# Side-chain replacements in a minibinder against SixA

The target is the phosphohistidine phosphatase SixA from Streptomycetaceae.

Target sequence: MSVDVPRNIVLLRHAKADWPQVADHERPLSERGRLEAPAAGEWLAKQGITPQLTLCSTATRTRETWKLAAPHLPRRPRTVYEERLYEAPPGLIIEIVNEVADEVRDLLVVGHNPGMQSVADVLAGEADGDARERLARGFPTGSVAVLRHTGSWKALEAGRAHLTHFWSPHE

Starting 75-residue minibinder: MTREERLLLEYKEEKEALYDKYDGKIEQAGVELLKIYTDNGEVDKGVRKARAFYTKQMQKEEKVLEDKYRKLLGL

Predicted starting complex, target first:
Amino acid sequence: MSVDVPRNIVLLRHAKADWPQVADHERPLSERGRLEAPAAGEWLAKQGITPQLTLCSTATRTRETWKLAAPHLPRRPRTVYEERLYEAPPGLIIEIVNEVADEVRDLLVVGHNPGMQSVADVLAGEADGDARERLARGFPTGSVAVLRHTGSWKALEAGRAHLTHFWSPHE
Amino acid sequence: MTREERLLLEYKEEKEALYDKYDGKIEQAGVELLKIYTDNGEVDKGVRKARAFYTKQMQKEEKVLEDKYRKLLGL
Repeated sequence: MSVDVPRNIVLLRHAKADWPQVADHERPLSERGRLEAPAAGEWLAKQGITPQLTLCSTATRTRETWKLAAPHLPRRPRTVYEERLYEAPPGLIIEIVNEVADEVRDLLVVGHNPGMQSVADVLAGEADGDARERLARGFPTGSVAVLRHTGSWKALEAGRAHLTHFWSPHE
Repeated sequence: MTREERLLLEYKEEKEALYDKYDGKIEQAGVELLKIYTDNGEVDKGVRKARAFYTKQMQKEEKVLEDKYRKLLGL
């Protein structure tokens, strides 16, 4: 198979979290966040985006976001809970994505800001419609960015992807 | 809606706003650290420090908010 095969990376920021008296890693979704999270899955399904692999941060809020979003997809992807994604800066997120097997064509990453917004911004060399403008305004909880990369996951680096979508449950 | 129900709703809304405020401050700290450092370890360390600092500040403000509504509710 040619290295010119398109691959999608989908970036999902966890839904709104609550702040009971617990450690940050264990913060659950707020009531509002539980209402937000399904919408991301519904939107992905509506766009025909069907991840084959999900890398999800181990934090409670990312796990809960994904558990609420995933049932709305036509097929549930294999999910790996990745400790390194917890509060990961963009460089580390890209390193983790570079490790993904090339047989994966559609990858979902569920993580945290500023990492989600920063990775989308760093990877996007080009953008469709108003997606870059919308991304520049922020990456609210529950929001999704979709980028297309032609090439192996190992070759993914700054400026090499095309930002095709940005969606937020708040717009 | 009773006076008590209204006050409890206002308290919930103020707590949510307080949490949003401090989540925003922590996120902004991460944004500033990314402007300074390319090393993943240094950014992660700085975010952890900022989170610890802002969590303490948030807890102090939450206590003040709790005391305000306890007084208004006669508790």

All structures and effects on binding here are computed predictions, not measurements.

## 1. L34->H

The predicted affinity of the L34->H mutant comes out behind that of the starting design, which remains the current lead. L34, on the binder's first helix, rests against target P90 and P114. The histidine mutant cannot be placed reliably, but a polar ring is plausibly a poorer match than leucine for these nonpolar prolines.

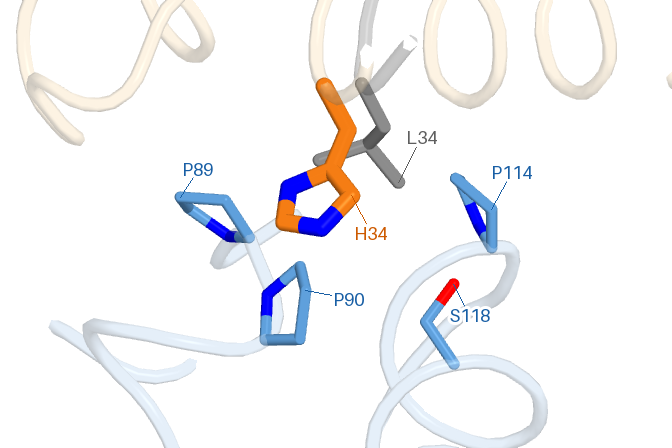
L34->H near target P89, P90, P114 and S118, with the old side chain gray, the new one orange and target residues blue. Dashes in these pictures mark polar contacts in a single prediction; the text follows the consensus of the predictions, so the two can differ.

## 2. D23->L and E27->Q

Swapping in D23->L and E27->Q is expected to leave a much weaker binder. In the lead, D23 touches target W19 and forms a salt bridge with target R27, while E27 pairs with target R13 and hydrogen-bonds to target N113. The mutant's pose is uncertain. Removing the negative charges that face those arginines is a likely cause, though the replacements cannot be judged separately.

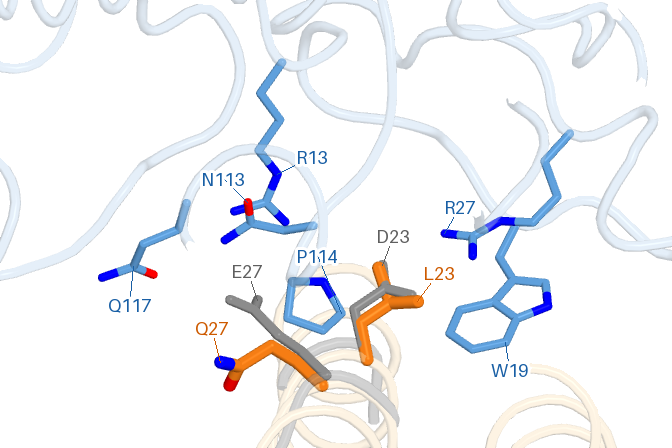
D23->L and E27->Q laid onto the earlier pose, near target R13, W19, R27 and N113.

## 3. R51->A and Q59->R

With R51->A and Q59->R, the binder's modelled hold on the target is stronger, and this mutant becomes the current lead. Both positions are on the second helix. R51 forms salt bridges with target D24 and E87 but also lies near the positive target R27 and R61, so alanine gives up both attraction and possible repulsion. Q59 has no lasting contact, whereas R59 lies against target W19 and Q21 and hydrogen-bonds to the backbone of target W19 and P20.

The binder also shifts, adding salt bridges from its D20 to target R32 and its D23 to target K16, while its Y22 and V31 lose their packing. The new grip on the target loop may explain the gain, but neither replacement is tested alone.

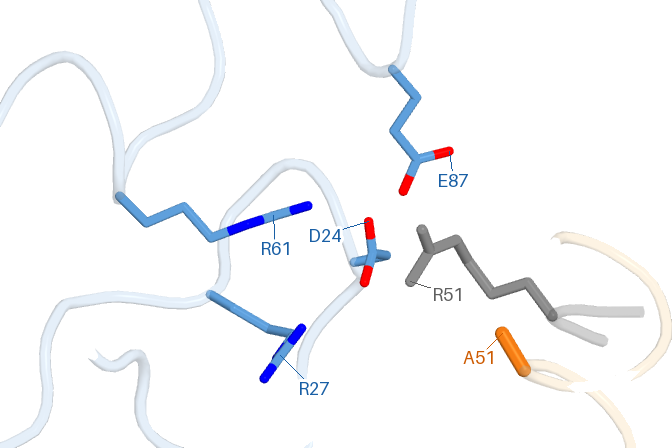
R51->A among target D24, R27, R61 and E87.

## 4. E27->V

The calculation estimates that E27->V sharply diminishes binding. Valine touches target N113 but cannot replace glutamate's salt bridge to target R13. The bridges just gained by binder D20 and D23 also vanish, and added packing by binder Y22, N40 and V43 does not compensate. As a single replacement, this is good evidence that the position needs glutamate's charge, its reach, or both.

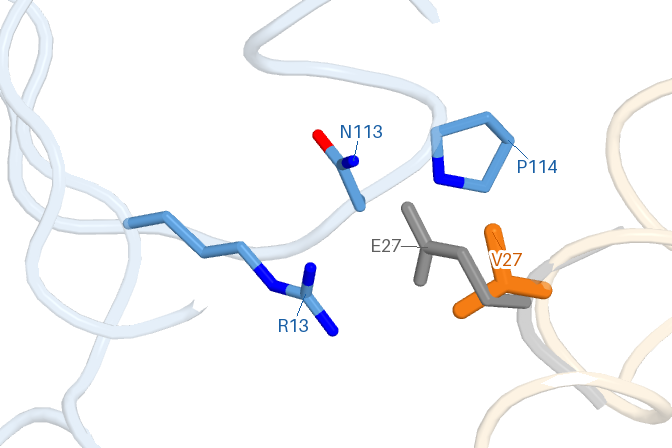
E27->V near target R13, N113 and P114, with the old binder laid onto the new pose.

## 5. E27->Q and N40->K

Set against the current lead, the mutant with E27->Q and N40->K falls far behind in predicted affinity. The lead's E27 pairs with target R13 and its N40 sits against target P90, while the mutant has no dependable placement. Glutamine keeps roughly the shape of glutamate without the charge, which suggests that charge matters, although the lysine may contribute to the loss.

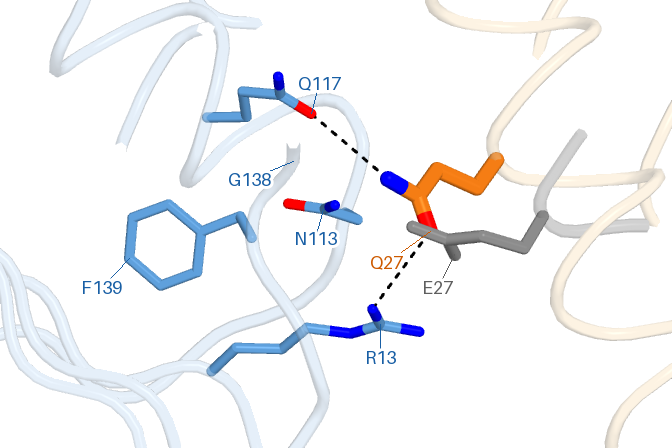
E27->Q near target R13, N113 and Q117.

## 6. D20->S and R48->V

Introducing D20->S and R48->V is predicted to make a far weaker binder. Binder D20 bridges target K16 and R32, whereas serine offers only a hydrogen bond to that lysine. On the second helix, binder R48 gives up a salt bridge with target E87, and the valine leans on target Y86 instead. Both changes trade charge pairs for presumably weaker contacts, so either could be responsible.

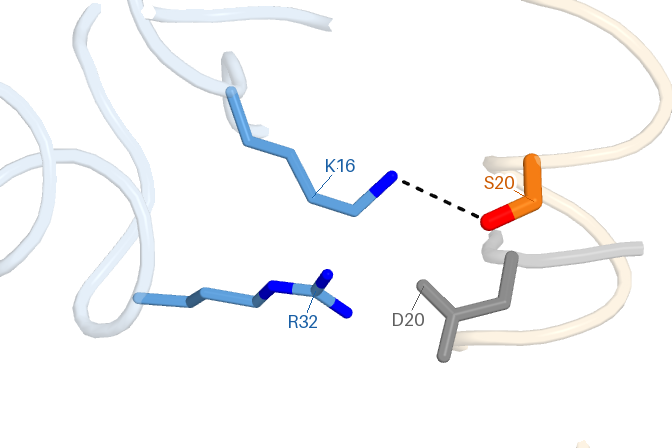
D20->S beside target K16 and R32.

## 7. D23->Y and M58->V

In the mutant carrying D23->Y and M58->V, the computed hold on the target is much weaker. The lead's D23 pairs with target K16 and hydrogen-bonds to target W19, and its M58 meets the same tryptophan from the other helix. No trustworthy complex emerges for the mutant. Tyrosine may be too bulky as well as uncharged, and valine may be too short to reach the ring.

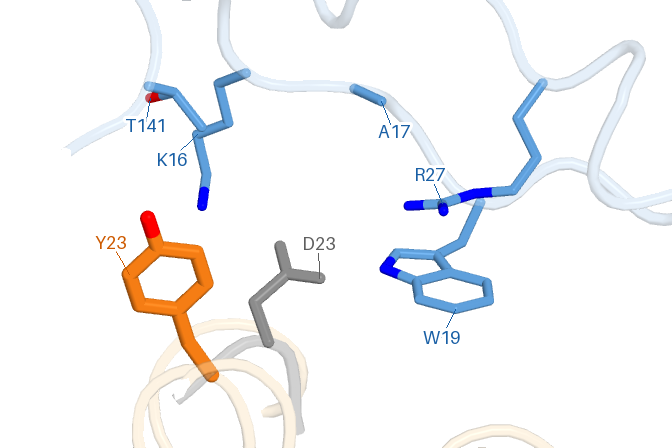
D23->Y laid onto the earlier pose, near target K16, W19 and R27.

## 8. D23->V and V43->R

By the model's estimate, D23->V with V43->R greatly reduces binding. Valine lacks the carboxylate that binder D23 presents to target K16 and W19. Binder V43 only grazes target P114, and arginine would bring a long, charged side chain to that nonpolar spot. The mutant's placement is unresolved, but the loss fits the other mutants that make position 23 hydrophobic.

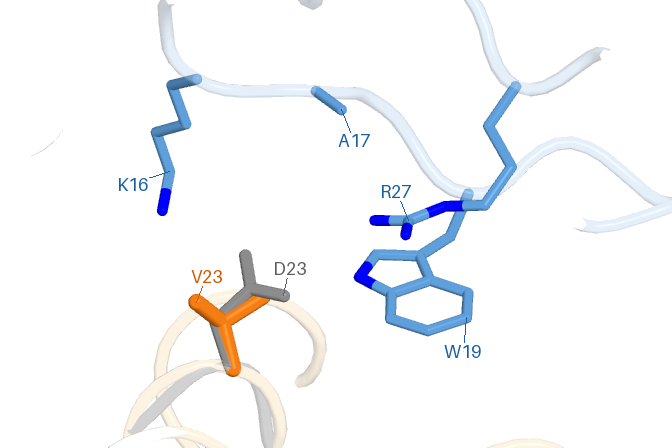
D23->V laid onto the earlier pose, near target K16, A17, W19 and R27.

## 9. Y19->I and E27->L

Predicted affinity with Y19->I and E27->L lands far below the current lead's. Binder Y19 lies against target W19, and isoleucine removes its aromatic surface. Leucine, like valine earlier, cannot supply binder E27's salt bridge to target R13. There is no reliable pose to inspect, and losing the glutamate could account for the whole drop, so this says little about position 19.

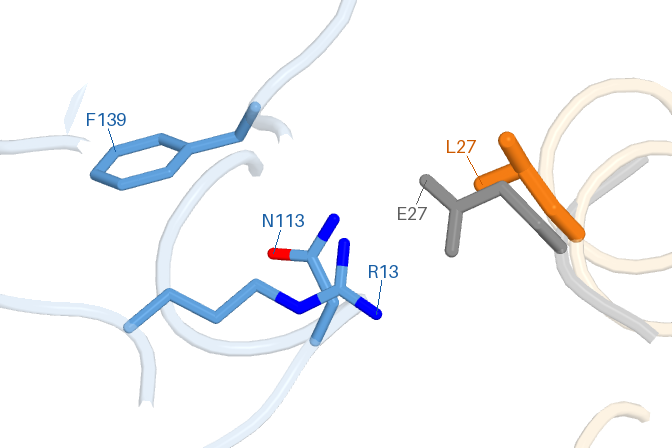
E27->L laid onto the earlier pose, near target R13, N113 and F139.

## 10. A51->R and T55->E

Putting in A51->R and T55->E is expected to give a stronger binder, and both join R59 in the new current lead. Where alanine makes no sustained contact, R51 restores the salt bridges to target D24 and E87 and also touches target W19. Binder position 55 contacts that tryptophan as either threonine or glutamate. Meanwhile, binder R48 releases target E87.

The recovered charge pairs are the most visible explanation, though E55 may share the credit. Arginine leaves position 51 in one improved mutant and returns in another, which shows why a successful pair does not prove that each replacement helps.

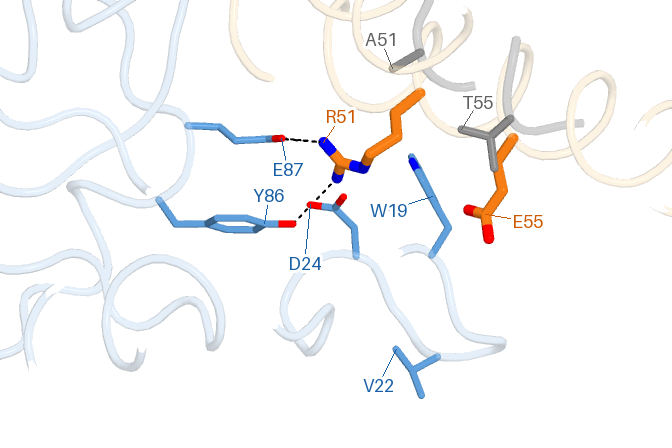
A51->R and T55->E near target W19, D24 and E87.

## 11. D20->E and E55->Y

With D20->E and E55->Y, the binder's predicted grip is far weaker. Binder D20 engages target K16 and R32, but the longer glutamate keeps only the arginine. Binder Y55 maintains contact with target W19 and adds a hydrogen bond to target Q21. The lost lysine bridge is the clearer suspect, implying that length matters at position 20, but a cost from the tyrosine cannot be excluded.

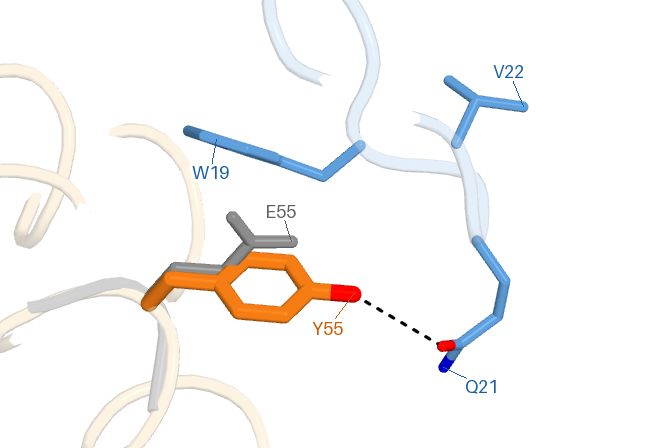
E55->Y beside target W19, Q21 and V22.

## 12. E27->D and E55->D

The modelling indicates that E27->D with E55->D cuts binding severely. Binder D27 still pairs with target R13, but lacks glutamate's hydrogen bond and packing with target N113. Binder D55 still touches target W19.

Other contacts rearrange. Binder L34 trades target P90 for S118, R51 stops packing against target D24, and R59 no longer lies on target W19, although binder Y22 now does. Since both charges are preserved, the likely problem is reach, with shorter acids fitting the whole interface less well.

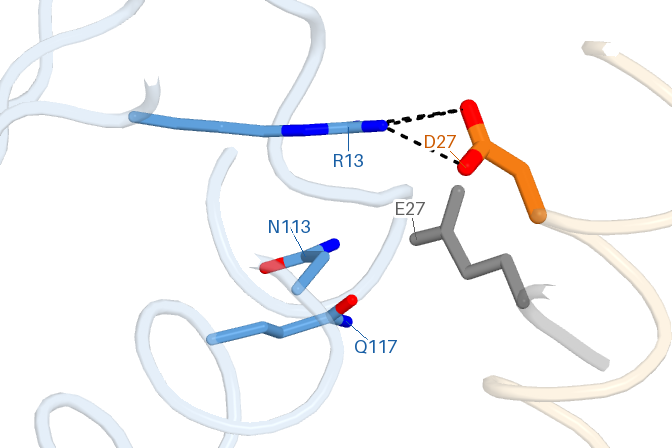
E27->D near target R13, N113 and Q117.

## 13. M58->R

The M58->R mutant trails the current lead by a wide margin in computed affinity. Binder M58 supplies a flexible, nonpolar surface against target W19. The arginine mutant finds no convincing pose, but this lone replacement suggests that a charged group is poorly tolerated on this side of the tryptophan.

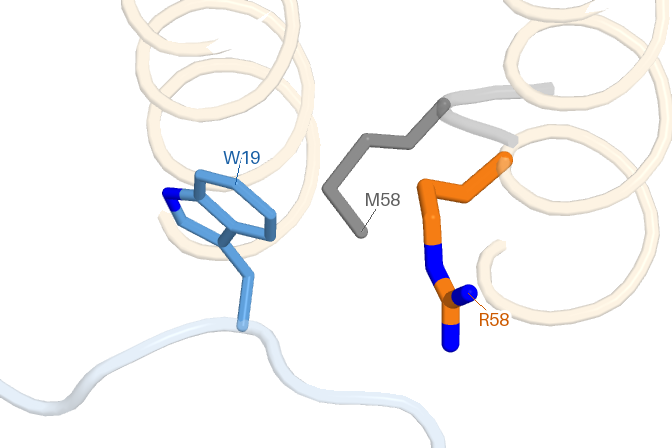
M58->R beside target W19.

## 14. R51->D

Swapping in R51->D is predicted to weaken the binder greatly. Arginine touches target W19 and pairs with target D24 and E87. Aspartate loses those contacts and places a negative charge near both acids. With no other contacts changing, attraction turned into repulsion is the natural reading. It also fits alanine being workable in an earlier lead, since a neutral side chain repels neither acid.

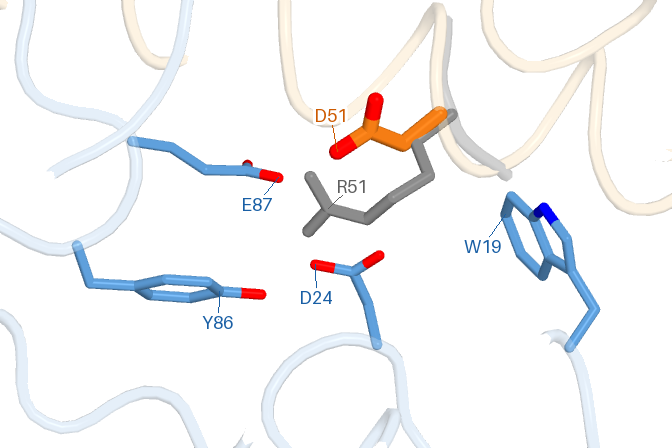
R51->D near target W19, D24, Y86 and E87.

## 15. E27->T and M58->I

The modelled hold on the target is much weaker with E27->T and M58->I. The lead uses E27 to engage target R13 and N113, and M58 to cover target W19. The mutant's own contacts are too uncertain to read. Threonine is short and neutral, which may be enough to explain the loss, so it remains open whether branched isoleucine could stand in for methionine.

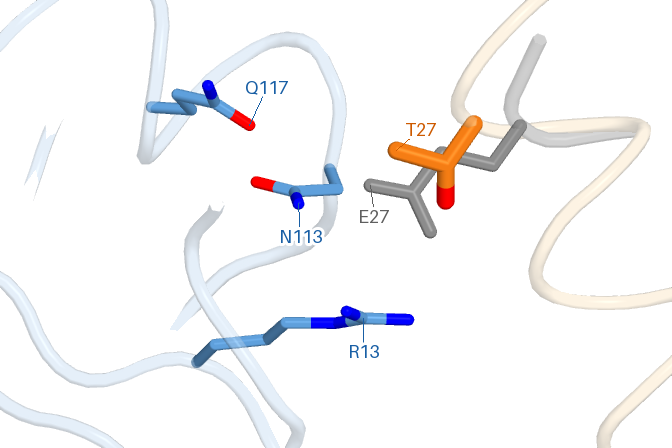
E27->T near target R13, N113 and Q117.

## 16. D23->F and R51->Y

The calculation has D23->F with R51->Y lowering binding steeply. In the current lead, D23 bridges target K16 and R27, R51 bridges target D24 and E87, and both contact target W19. The mutant does not settle into a credible pose. Aromatic rings might seem good neighbors for tryptophan, but here they probably cannot repay the lost charge pairs.

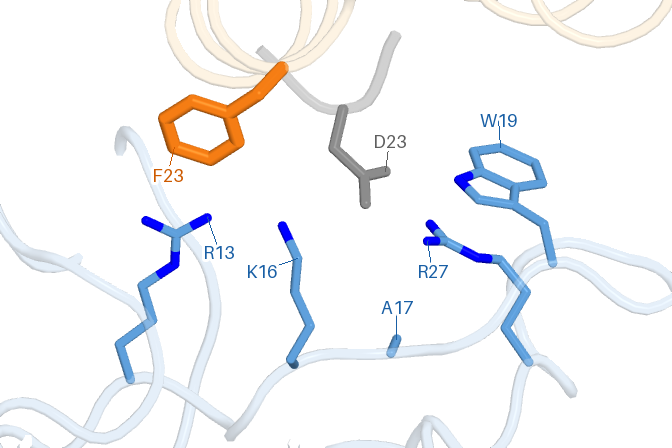
D23->F laid onto the earlier pose, near target K16, W19 and R27.

## 17. V47->H

The predicted affinity of V47->H comes out about even with the current lead, which is kept. Binder V47 only brushes target E87, while histidine settles against target P114. Binder N40, V43 and R48 gain packing, but D23 loses its bridge to target R27 and its packing with target W19, and E27 sits less closely against target N113. These gains and losses may simply cancel.

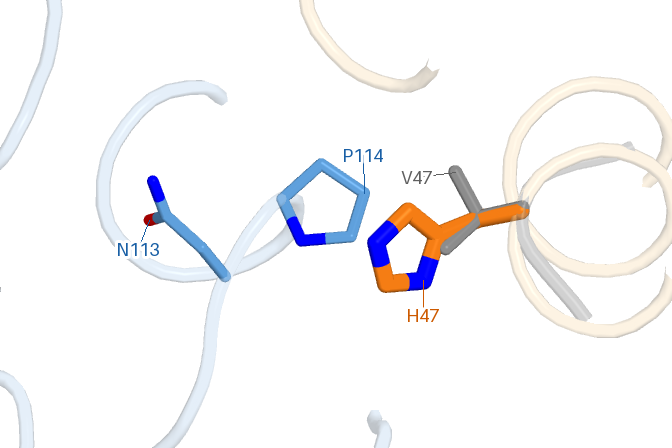
V47->H near target N113 and P114, with the old binder laid onto the new pose.

## 18. V43->Y

Introducing V43->Y is expected to yield a stronger binder, and the replacement is kept. On the second helix, valine hardly reaches target P89, whereas tyrosine rests against it. Aromatic rings often pair well with proline, which plausibly explains the gain. Binder L34 now also contacts target P89, V31 meets target P114, and Y22 returns to target W19. In exchange, binder N40 leaves target P89 and D23 loses its hydrogen bond to target W19.

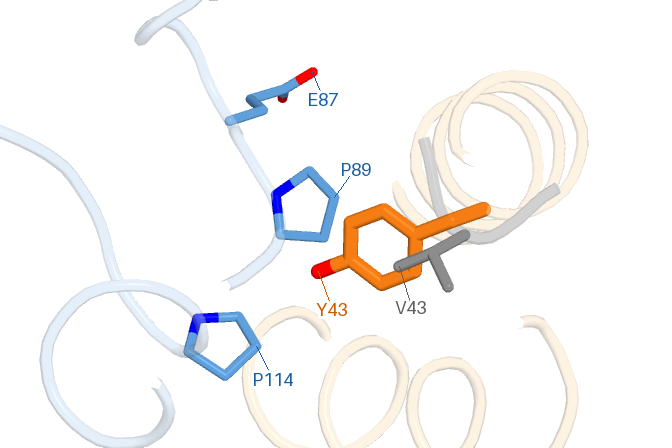
V43->Y near target E87, P89 and P114.

## The final design and what the predictions favor

The best design overall is mutant 18, which differs from the start by V43->Y, T55->E and Q59->R. It is predicted to bind far better than the start, with a confidently modelled interface.

Final sequence: MTREERLLLEYKEEKEALYDKYDGKIEQAGVELLKIYTDNGEYDKGVRKARAFYEKQMRKEEKVLEDKYRKLLGL

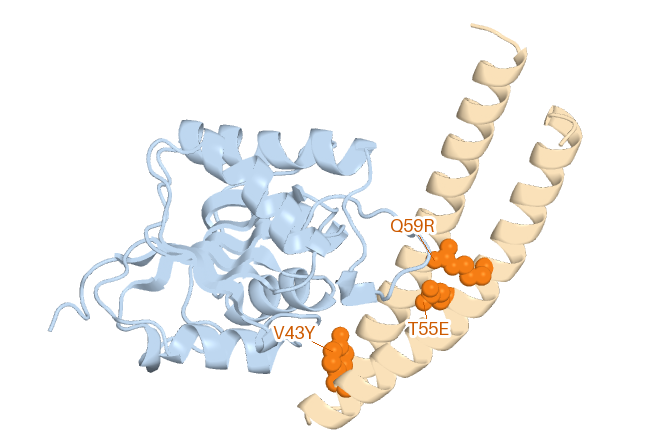
The whole final complex, with the target pale blue, the binder pale orange and side chains that differ from the start as orange spheres.

The predictions favor acids along the binder's first helix, facing the target's basic residues. Glutamate at 27 has the strongest support, reaching target R13 and N113. Aspartate is favored at 20, for target K16 and R32, and at 23, for target R27, although that evidence comes from paired replacements. Binder E16 also pairs with target R32, and K12 with target E31, but neither is varied. On the second helix, arginine at 51 suits target D24 and E87.

Packing centers on target W19, surrounded by binder Y19, Y22, D23, I26, E55, M58 and R59. Here the predictions favor nonpolar methionine at 58 and appear to favor arginine at 59, which reaches the loop backbone. Target P89, P90 and P114 form another patch, suited by binder V31, L34 and an aromatic ring at 43. Binder position 47 accepts either valine or histidine.

The predictions argue against neutralizing the acids at binder positions 20, 23 and 27, or placing histidine at 34, a negative charge at 51 or arginine at 58. Even exchanges between aspartate and glutamate deserve caution at 20 and 27, where the target appears to want a particular length as well as a matching charge.